# A nanobody against a YCII-related domain protein

The target is a YCII-related domain-containing protein from Alphaproteobacteria, possibly one domain of a longer chain.

Target sequence: MGVIPEGHTLFVVDIEYVVPFEQIEPVLEPHMAFVKQGYADGHFLCSGPKNPRTGGIVIAIGETLAAIEALMAEDPFVSAGVVKVQITEFAASNRHPVLV

Starting nanobody (VHH): QVQLVESGGALVQPGGSLRLSCAASGFEEGISAQRWYRQAPGKEREWVAAIYFKYGIKTYEDSVKGRFTISRDDARNTVYLQMNSLKPEDTAVYYCAAITRPSDRPRGVVSFETHWGQGTQVTVSS

Predicted structure:
Amino acid sequence: MGVIPEGHTLFVVDIEYVVPFEQIEPVLEPHMAFVKQGYADGHFLCSGPKNPRTGGIVIAIGETLAAIEALMAEDPFVSAGVVKVQITEFAASNRHPVLV
Amino acid sequence: QVQLVESGGALVQPGGSLRLSCAASGFEEGISAQRWYRQAPGKEREWVAAIYFKYGIKTYEDSVKGRFTISRDDARNTVYLQMNSLKPEDTAVYYCAAITRPSDRPRGVVSFETHWGQGTQVTVSS
């Protein structure tokens, strides 16, 4: 019925760039492929750059924090060492009707 | 015990060549990327070159493009920096850095760790 399956919660994936853009740019293509696959696999609800652009936010859907941690460890940005990532799990106790 | 050991630094005349080596040991989770940095006296450490192993991506800071080449010998767990057409402004301590999955991390933290070598001195002088 809803976008968030039974037994699943939401996760704020807070991504911070820790190097200048020149070191990030070469990893953009594989990173975007990872993101595309994440949406295709049903792991991501929405995502985008922060304002100001110090990094990005991904809203992920999953059953456990450990599962989302394992998923994000495969992000080329993470394995290339060009970002810091902090993940916070939260319950969507109050949500817009389209997210039932 | 993880360890990165740089070698190959020397005194060389302008126009010369050197090959730096960075040998890695003790990285049980493996290394996903390695980078070369350098630090000249009185300056901040600056990035020189990087290799991202999974995708074979090699990148270089603009001032070394065409002169420096980063490469990896997987069998020896060693990354090299071939430095040609050396200039006095290349004088610096060169550091190897390895990017690895941490063995222990706080809940919710996914960041990979950077491990540094001790550095090797390159001096380009007449």

The site spans helical stretches around target Glu22 to Pro30 and Leu65 to Ala80, and a strand from Val83 to Glu89. Numbering is sequential along each chain and follows no antibody scheme. All structures and binding effects here are computed predictions, not laboratory measurements. Each variant is built on the best design so far, called the working design, and compared with it.

## A33M

The predicted interaction between the target and the A33M variant is essentially unaffected. In CDR1, Ala33 only grazes target Ser79 and Ala80, while the longer methionine rests against Ala80. Losses elsewhere, including the salt bridge from binder Arg105 to target Glu69, may offset this gain. The mutation is not kept.

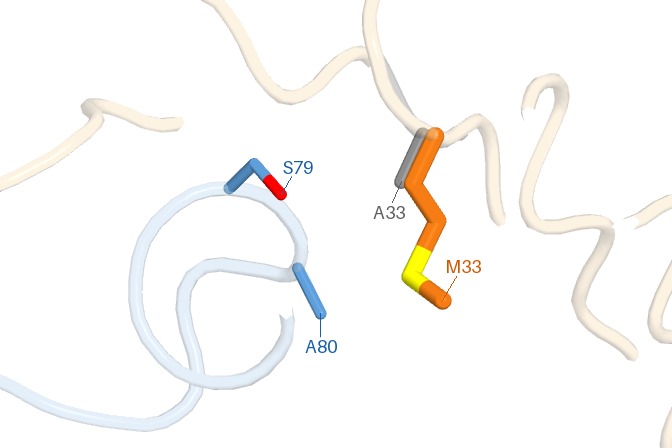
A33M beside target Ser79 and Ala80, with the old side chain gray, the new one orange and target residues blue. Here and below, any dashes link polar atoms that lie close in one sampled model; a bond that most other predictions lack is treated as absent in the text.

## S32E

S32E is predicted to give a worse binder. Ser32 in CDR1 lies against target Ser79 and hydrogen-bonds to its backbone. Glutamate keeps the contact but loses the bond, plausibly because it lacks serine's short reach and hydroxyl donor. CDR3 contacts also rearrange, and Ser32 stays.

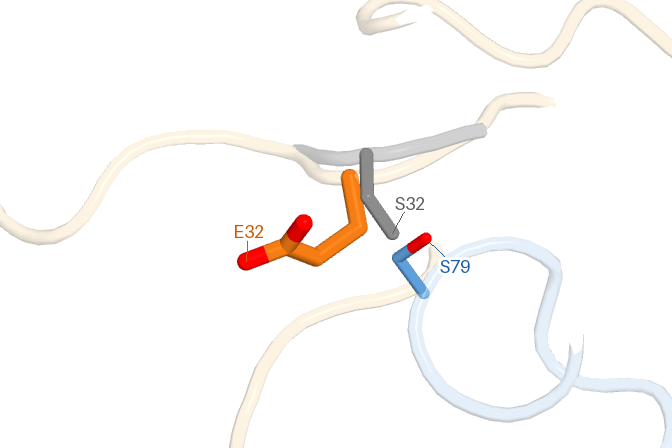
S32E beside target Ser79.

## V109P

With V109P, predicted affinity falls sharply. Val109 in CDR3 only brushes target Glu69, Val85 and Gln86, yet the proline variant cannot be placed reliably on the target. Proline may distort the backbone between binder Gly108 and Val110, which both hydrogen-bond to the target strand. Valine is retained.

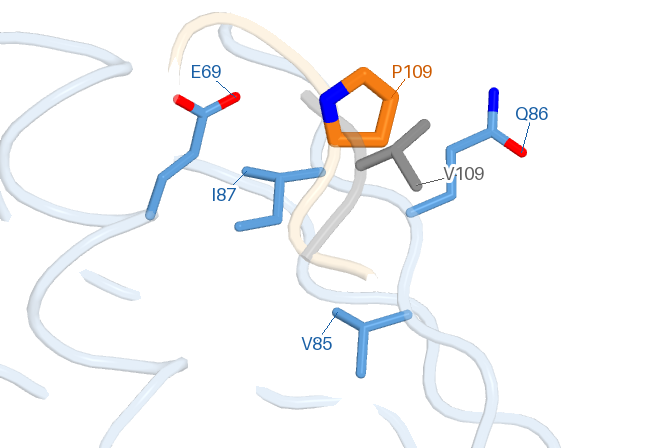
V109P with target Glu69, Val85, Gln86 and Ile87.

## Y55D

Relative to the working design, Y55D seems to leave modelled complex formation about the same. The CDR2 tyrosine lies against target Pro30 and Pro76, whereas aspartate hardly reaches Pro30. The ring's packing apparently contributes little in this design. The mutation is not carried forward.

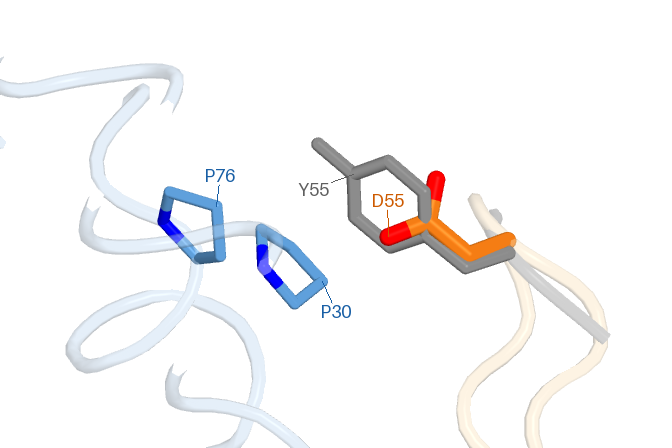
Y55D with target Pro30 and Pro76.

## G108L

The computed interaction with the target suffers badly in the G108L variant. The backbone of Gly108 in CDR3 hydrogen-bonds to target Glu69 and to the backbone of Ile87. Leucine yields no trustworthy complex, suggesting that this close approach needs glycine's small size or flexibility. Glycine stays.

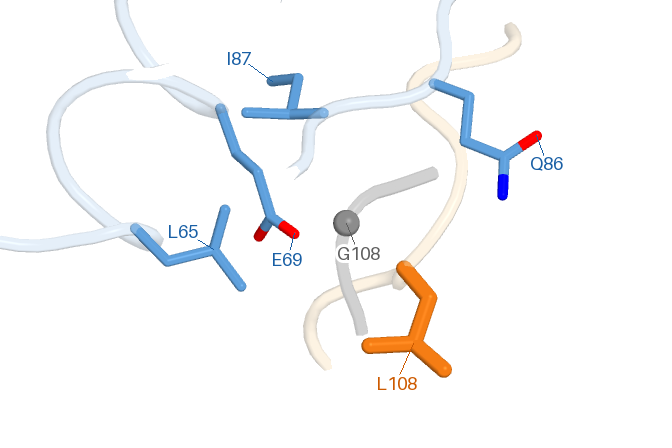
G108L with target Leu65, Glu69, Gln86 and Ile87.

## R107F

R107F is expected to make a poorer binder. Arg107 in CDR3 leans on target Leu65 and forms a salt bridge with Glu89. Phenylalanine is uncharged and only skims Leu65, Glu69 and Gln86, so it seems to replace neither contact. The mutation is dropped.

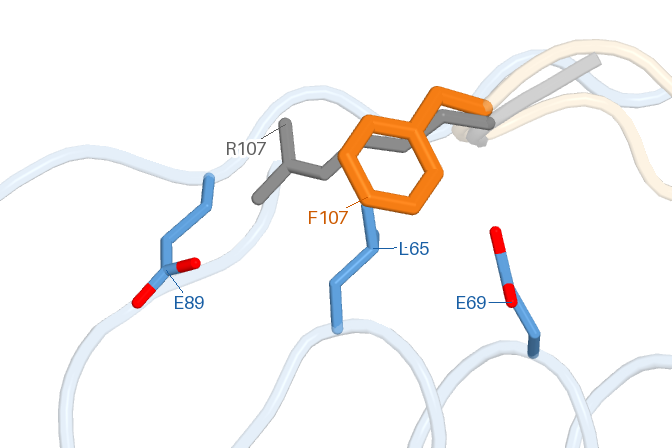
R107F with target Leu65, Glu69 and Glu89.

## Y52V

With Y52V, the predicted affinity for the target rises. Tyr52 in CDR2 contacts target Val27 and Ala80, while the compact valine sits against Ser79 and Ala80. Nearby, binder Tyr55 leaves target Pro30, meets Ser79 and hydrogen-bonds to the Glu74 backbone.

Removing the bulky ring may let CDR2 settle against this helix. The gain comes despite the loss of binder Arg105's salt bridge and a close approach of like charges, binder Glu61 and target Glu22. Y52V joins the working design.

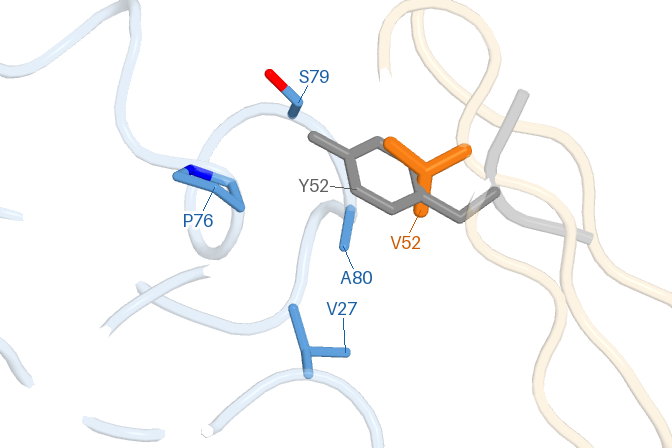
Y52V with target Val27, Pro76, Ser79 and Ala80.

## G108V

Relative to the working design, G108V is predicted to strongly disfavor complex formation. The backbone of binder Gly108 now hydrogen-bonds to target Gln86 as well as Glu69 and Ile87. Valine, like leucine, leaves the binding geometry unresolved, consistent with there being little room for a side chain. Glycine remains.

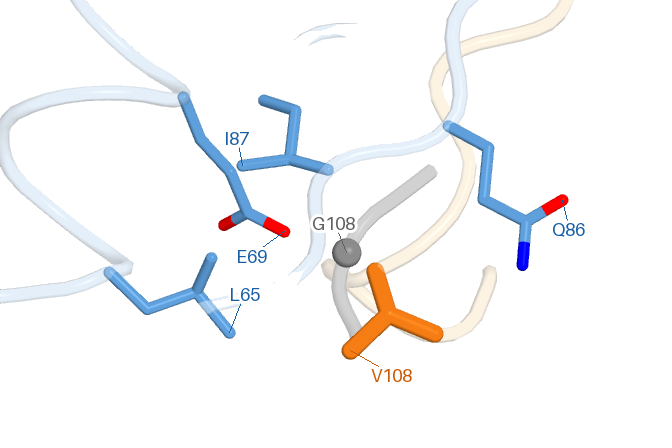
G108V with target Leu65, Glu69, Gln86 and Ile87.

## F112Y

The modelled interaction between the target and the F112Y variant suffers greatly. In the working design, Phe112 of CDR3 touches target Val18 and Gly81. Tyrosine meets Val78 instead, while binder Ala33 and Tyr55 lose their packing against target Ala80 and Ser79, respectively. The added hydroxyl may make an already bulky residue harder to accommodate. The mutation is discarded.

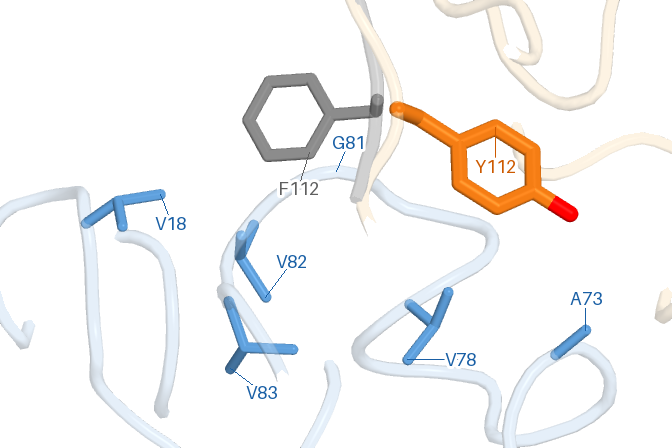
F112Y with target residues including Val18, Val78 and Gly81.

## R107G

R107G is predicted to give a much worse binder. At this stage, binder Arg107 rests on target Leu65 without the Glu89 salt bridge. Glycine scarcely reaches Leu65 or Glu69, and binder Val110 loses contact with target Met72. Removing the side chain may leave CDR3 too flexible. Arginine stays.

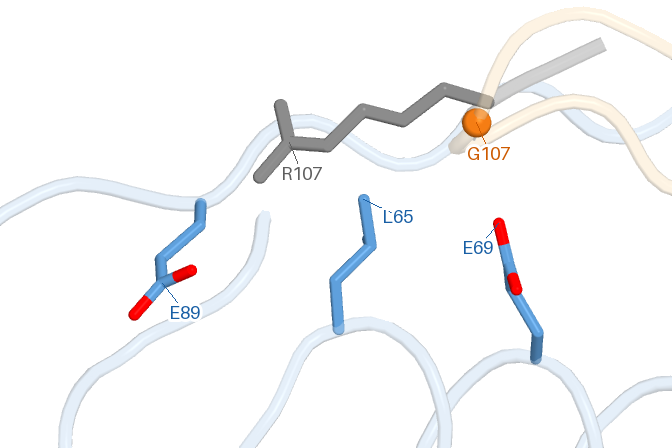
R107G with target Leu65, Glu69 and Glu89.

## I57V

With I57V, computed affinity falls steeply. Ile57 in CDR2 contacts target Pro30, while the shorter valine meets Pro26. Target Glu74 loses its salt bridge to binder Lys54 and its backbone hydrogen bond to Tyr55, and binder Val52 leaves target Ser79. Despite new contacts elsewhere, losing a methyl group appears to unsettle CDR2. Isoleucine is retained.

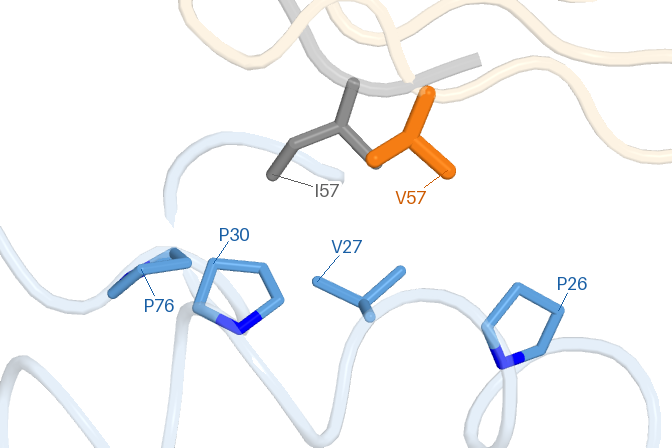
I57V with target Pro26, Val27, Pro30 and Pro76.

## R107I

Compared with the working design, R107I seems to leave predicted complex formation largely unaffected. Isoleucine gives up arginine's packing and only grazes target Leu65, Glu69 and Gln86. Phenylalanine and glycine also make little contact here, so the contacts do not explain why isoleucine is tolerated. The mutation is not adopted.

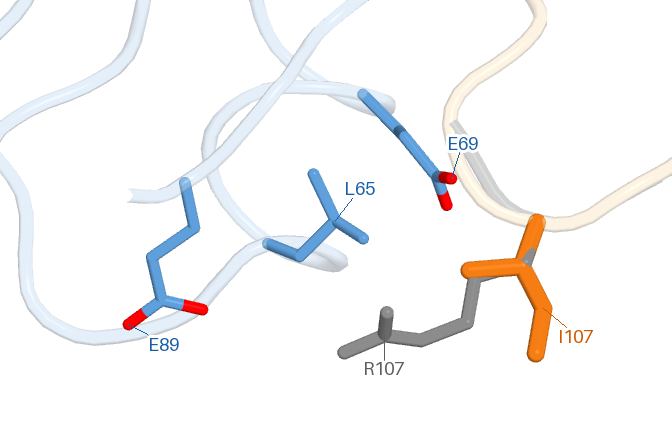
R107I with target Leu65, Glu69 and Glu89.

## I57W

The predicted interaction suffers severely in the I57W variant. Tryptophan keeps the contact with target Pro30 and adds Pro76, but binder Tyr55 leaves target Ser79, and binder Gly108 loses its hydrogen bond to target Gln86. Together with the valine result, this suggests a narrow size preference. Ile57 stays.

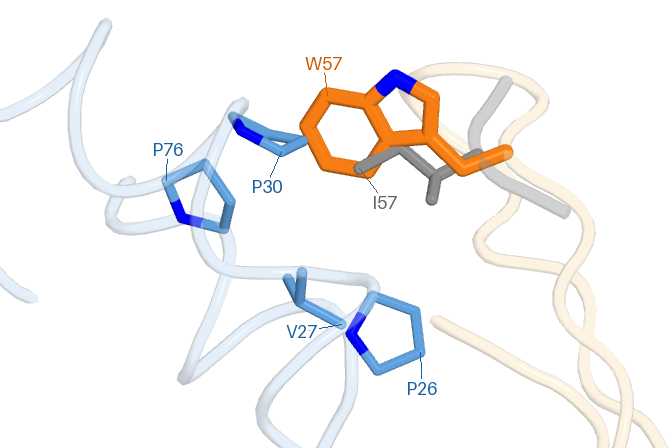
I57W with target Pro26, Val27, Pro30 and Pro76.

## V110G

V110G is expected to make a far weaker binder. Val110 in CDR3 nestles among target Glu69, Met72, Ala73 and Val78, and pairs backbone to backbone with Val85. Glycine merely brushes the strand. Binder Val109 takes over the Val85 bond and Gly108 loses its hydrogen bonds, as though the loop slips out of register without its hydrophobic anchor. Valine remains.

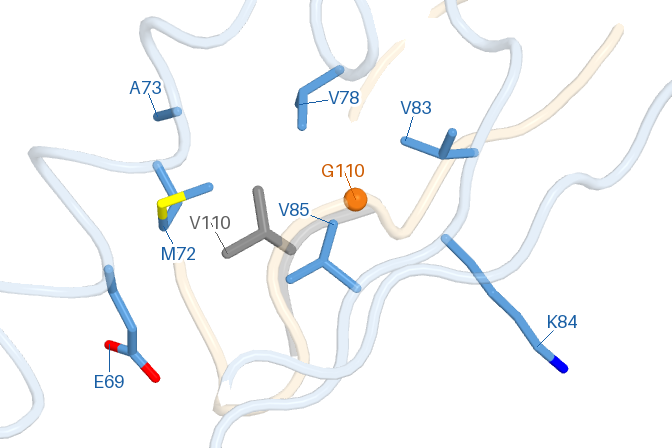
V110G with target residues including Glu69, Met72, Ala73, Val78 and Val85.

## A33L

With A33L, predicted affinity drops sharply. Binder Ala33 now sits directly against target Ala80, and the leucine variant has no dependable placement. Methionine was tolerated before Y52V, so size alone is an incomplete explanation. Leucine's branching or a closer fit in this design may be responsible. Alanine stays.

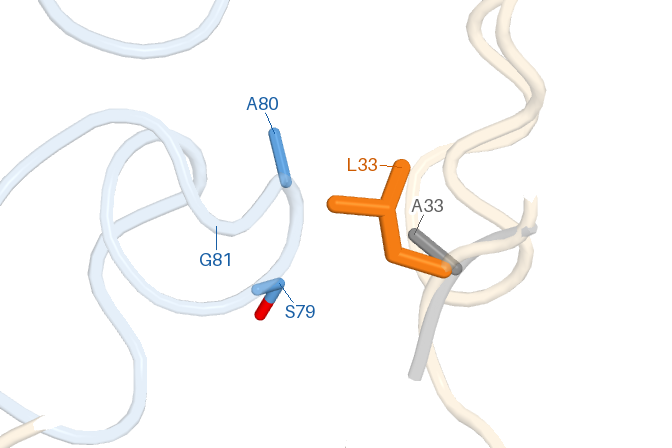
A33L laid onto the earlier design's pose, with target Ser79, Ala80 and Gly81.

## F112S

Relative to the working design, F112S is predicted to favor complex formation. Serine gives up the ring's contacts with target Val18 and Gly81 and hydrogen-bonds to the Val78 backbone. Binder Val109 also gains packing against target Lys84. A hydroxyl on a short side chain can apparently reach backbone that tyrosine's does not. F112S joins the working design.

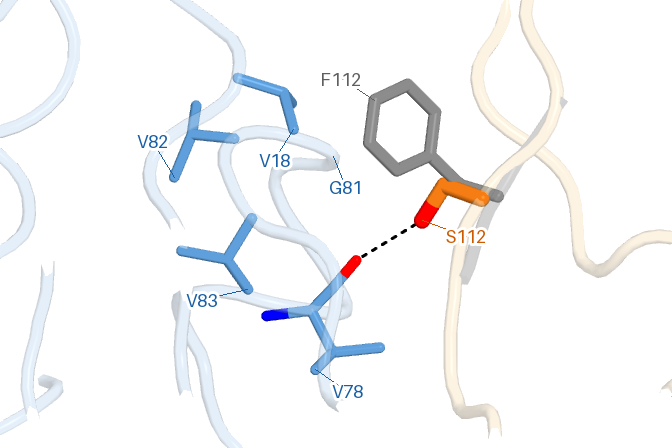
F112S with target Val18, Val78, Gly81, Val82 and Val83.

## R35Y

The modelled interaction between the target and the R35Y variant suffers. Arg35 in CDR1 hydrogen-bonds to the backbone of target Ala80 and Gly81, at a helix end where positive charge is generally welcome. Tyrosine instead bonds to the Gln23 backbone and lies against Gln23 and Pro26. The nanobody shifts, and its Ser32 moves from target Ser79 to Ala80, suggesting that arginine helps set the orientation. Arg35 is retained.

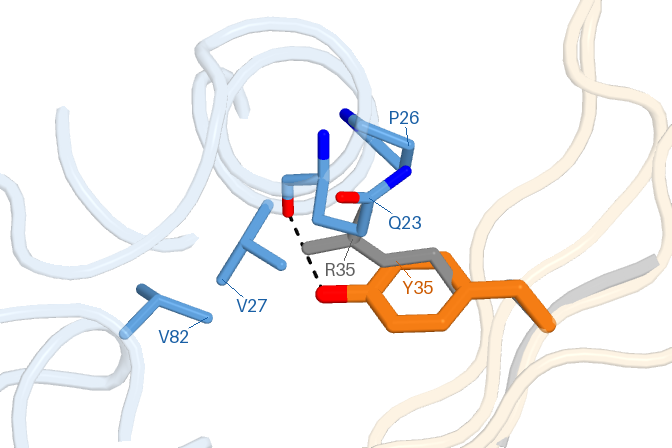
R35Y with the old binder laid onto the new pose, beside target Gln23, Pro26, Val27 and Val82.

## Y52V + F112S

The best design carries Y52V + F112S. It is predicted to bind far better than the starting nanobody, and its interface is modelled with confidence.

Final sequence: QVQLVESGGALVQPGGSLRLSCAASGFEEGISAQRWYRQAPGKEREWVAAIVFKYGIKTYEDSVKGRFTISRDDARNTVYLQMNSLKPEDTAVYYCAAITRPSDRPRGVVSSETHWGQGTQVTVSS

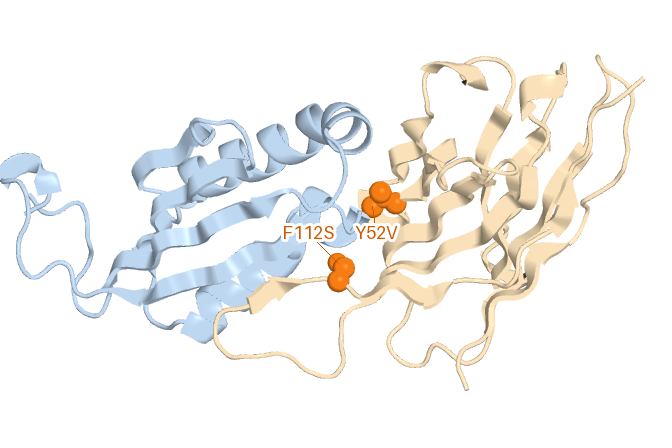
The final complex, with the target pale blue, the binder pale orange and the Y52V + F112S side chains as orange spheres.

## What this target wants from a binder

The predictions favor a CDR3 that pairs its backbone with target Val85 and Ile87, using glycine at binder position 108 and a hydrophobic valine anchor at 110. At 112, a small hydrogen-bonding serine does better than either aromatic residue. Position 107 accepts arginine or isoleucine, but fares worse with phenylalanine and much worse with glycine.

Around target Ser79 to Gly81, the predictions favor compact binder residues (Ser32, Ala33 and Val52), with Ser32 and Arg35 bonding to the target backbone. Binder position 57 prefers the medium-sized isoleucine against target Pro30. The ring at binder position 55 appears dispensable in the starting design, but is not retested after Y52V.

In the binder, the predictions argue against leucine or valine at 108, proline at 109, glycine at 110, glutamate at 32, leucine at 33, tyrosine at 35, and either shrinking or enlarging Ile57. Overall, they reward close fit and hydrogen bonds to the target backbone over added bulk.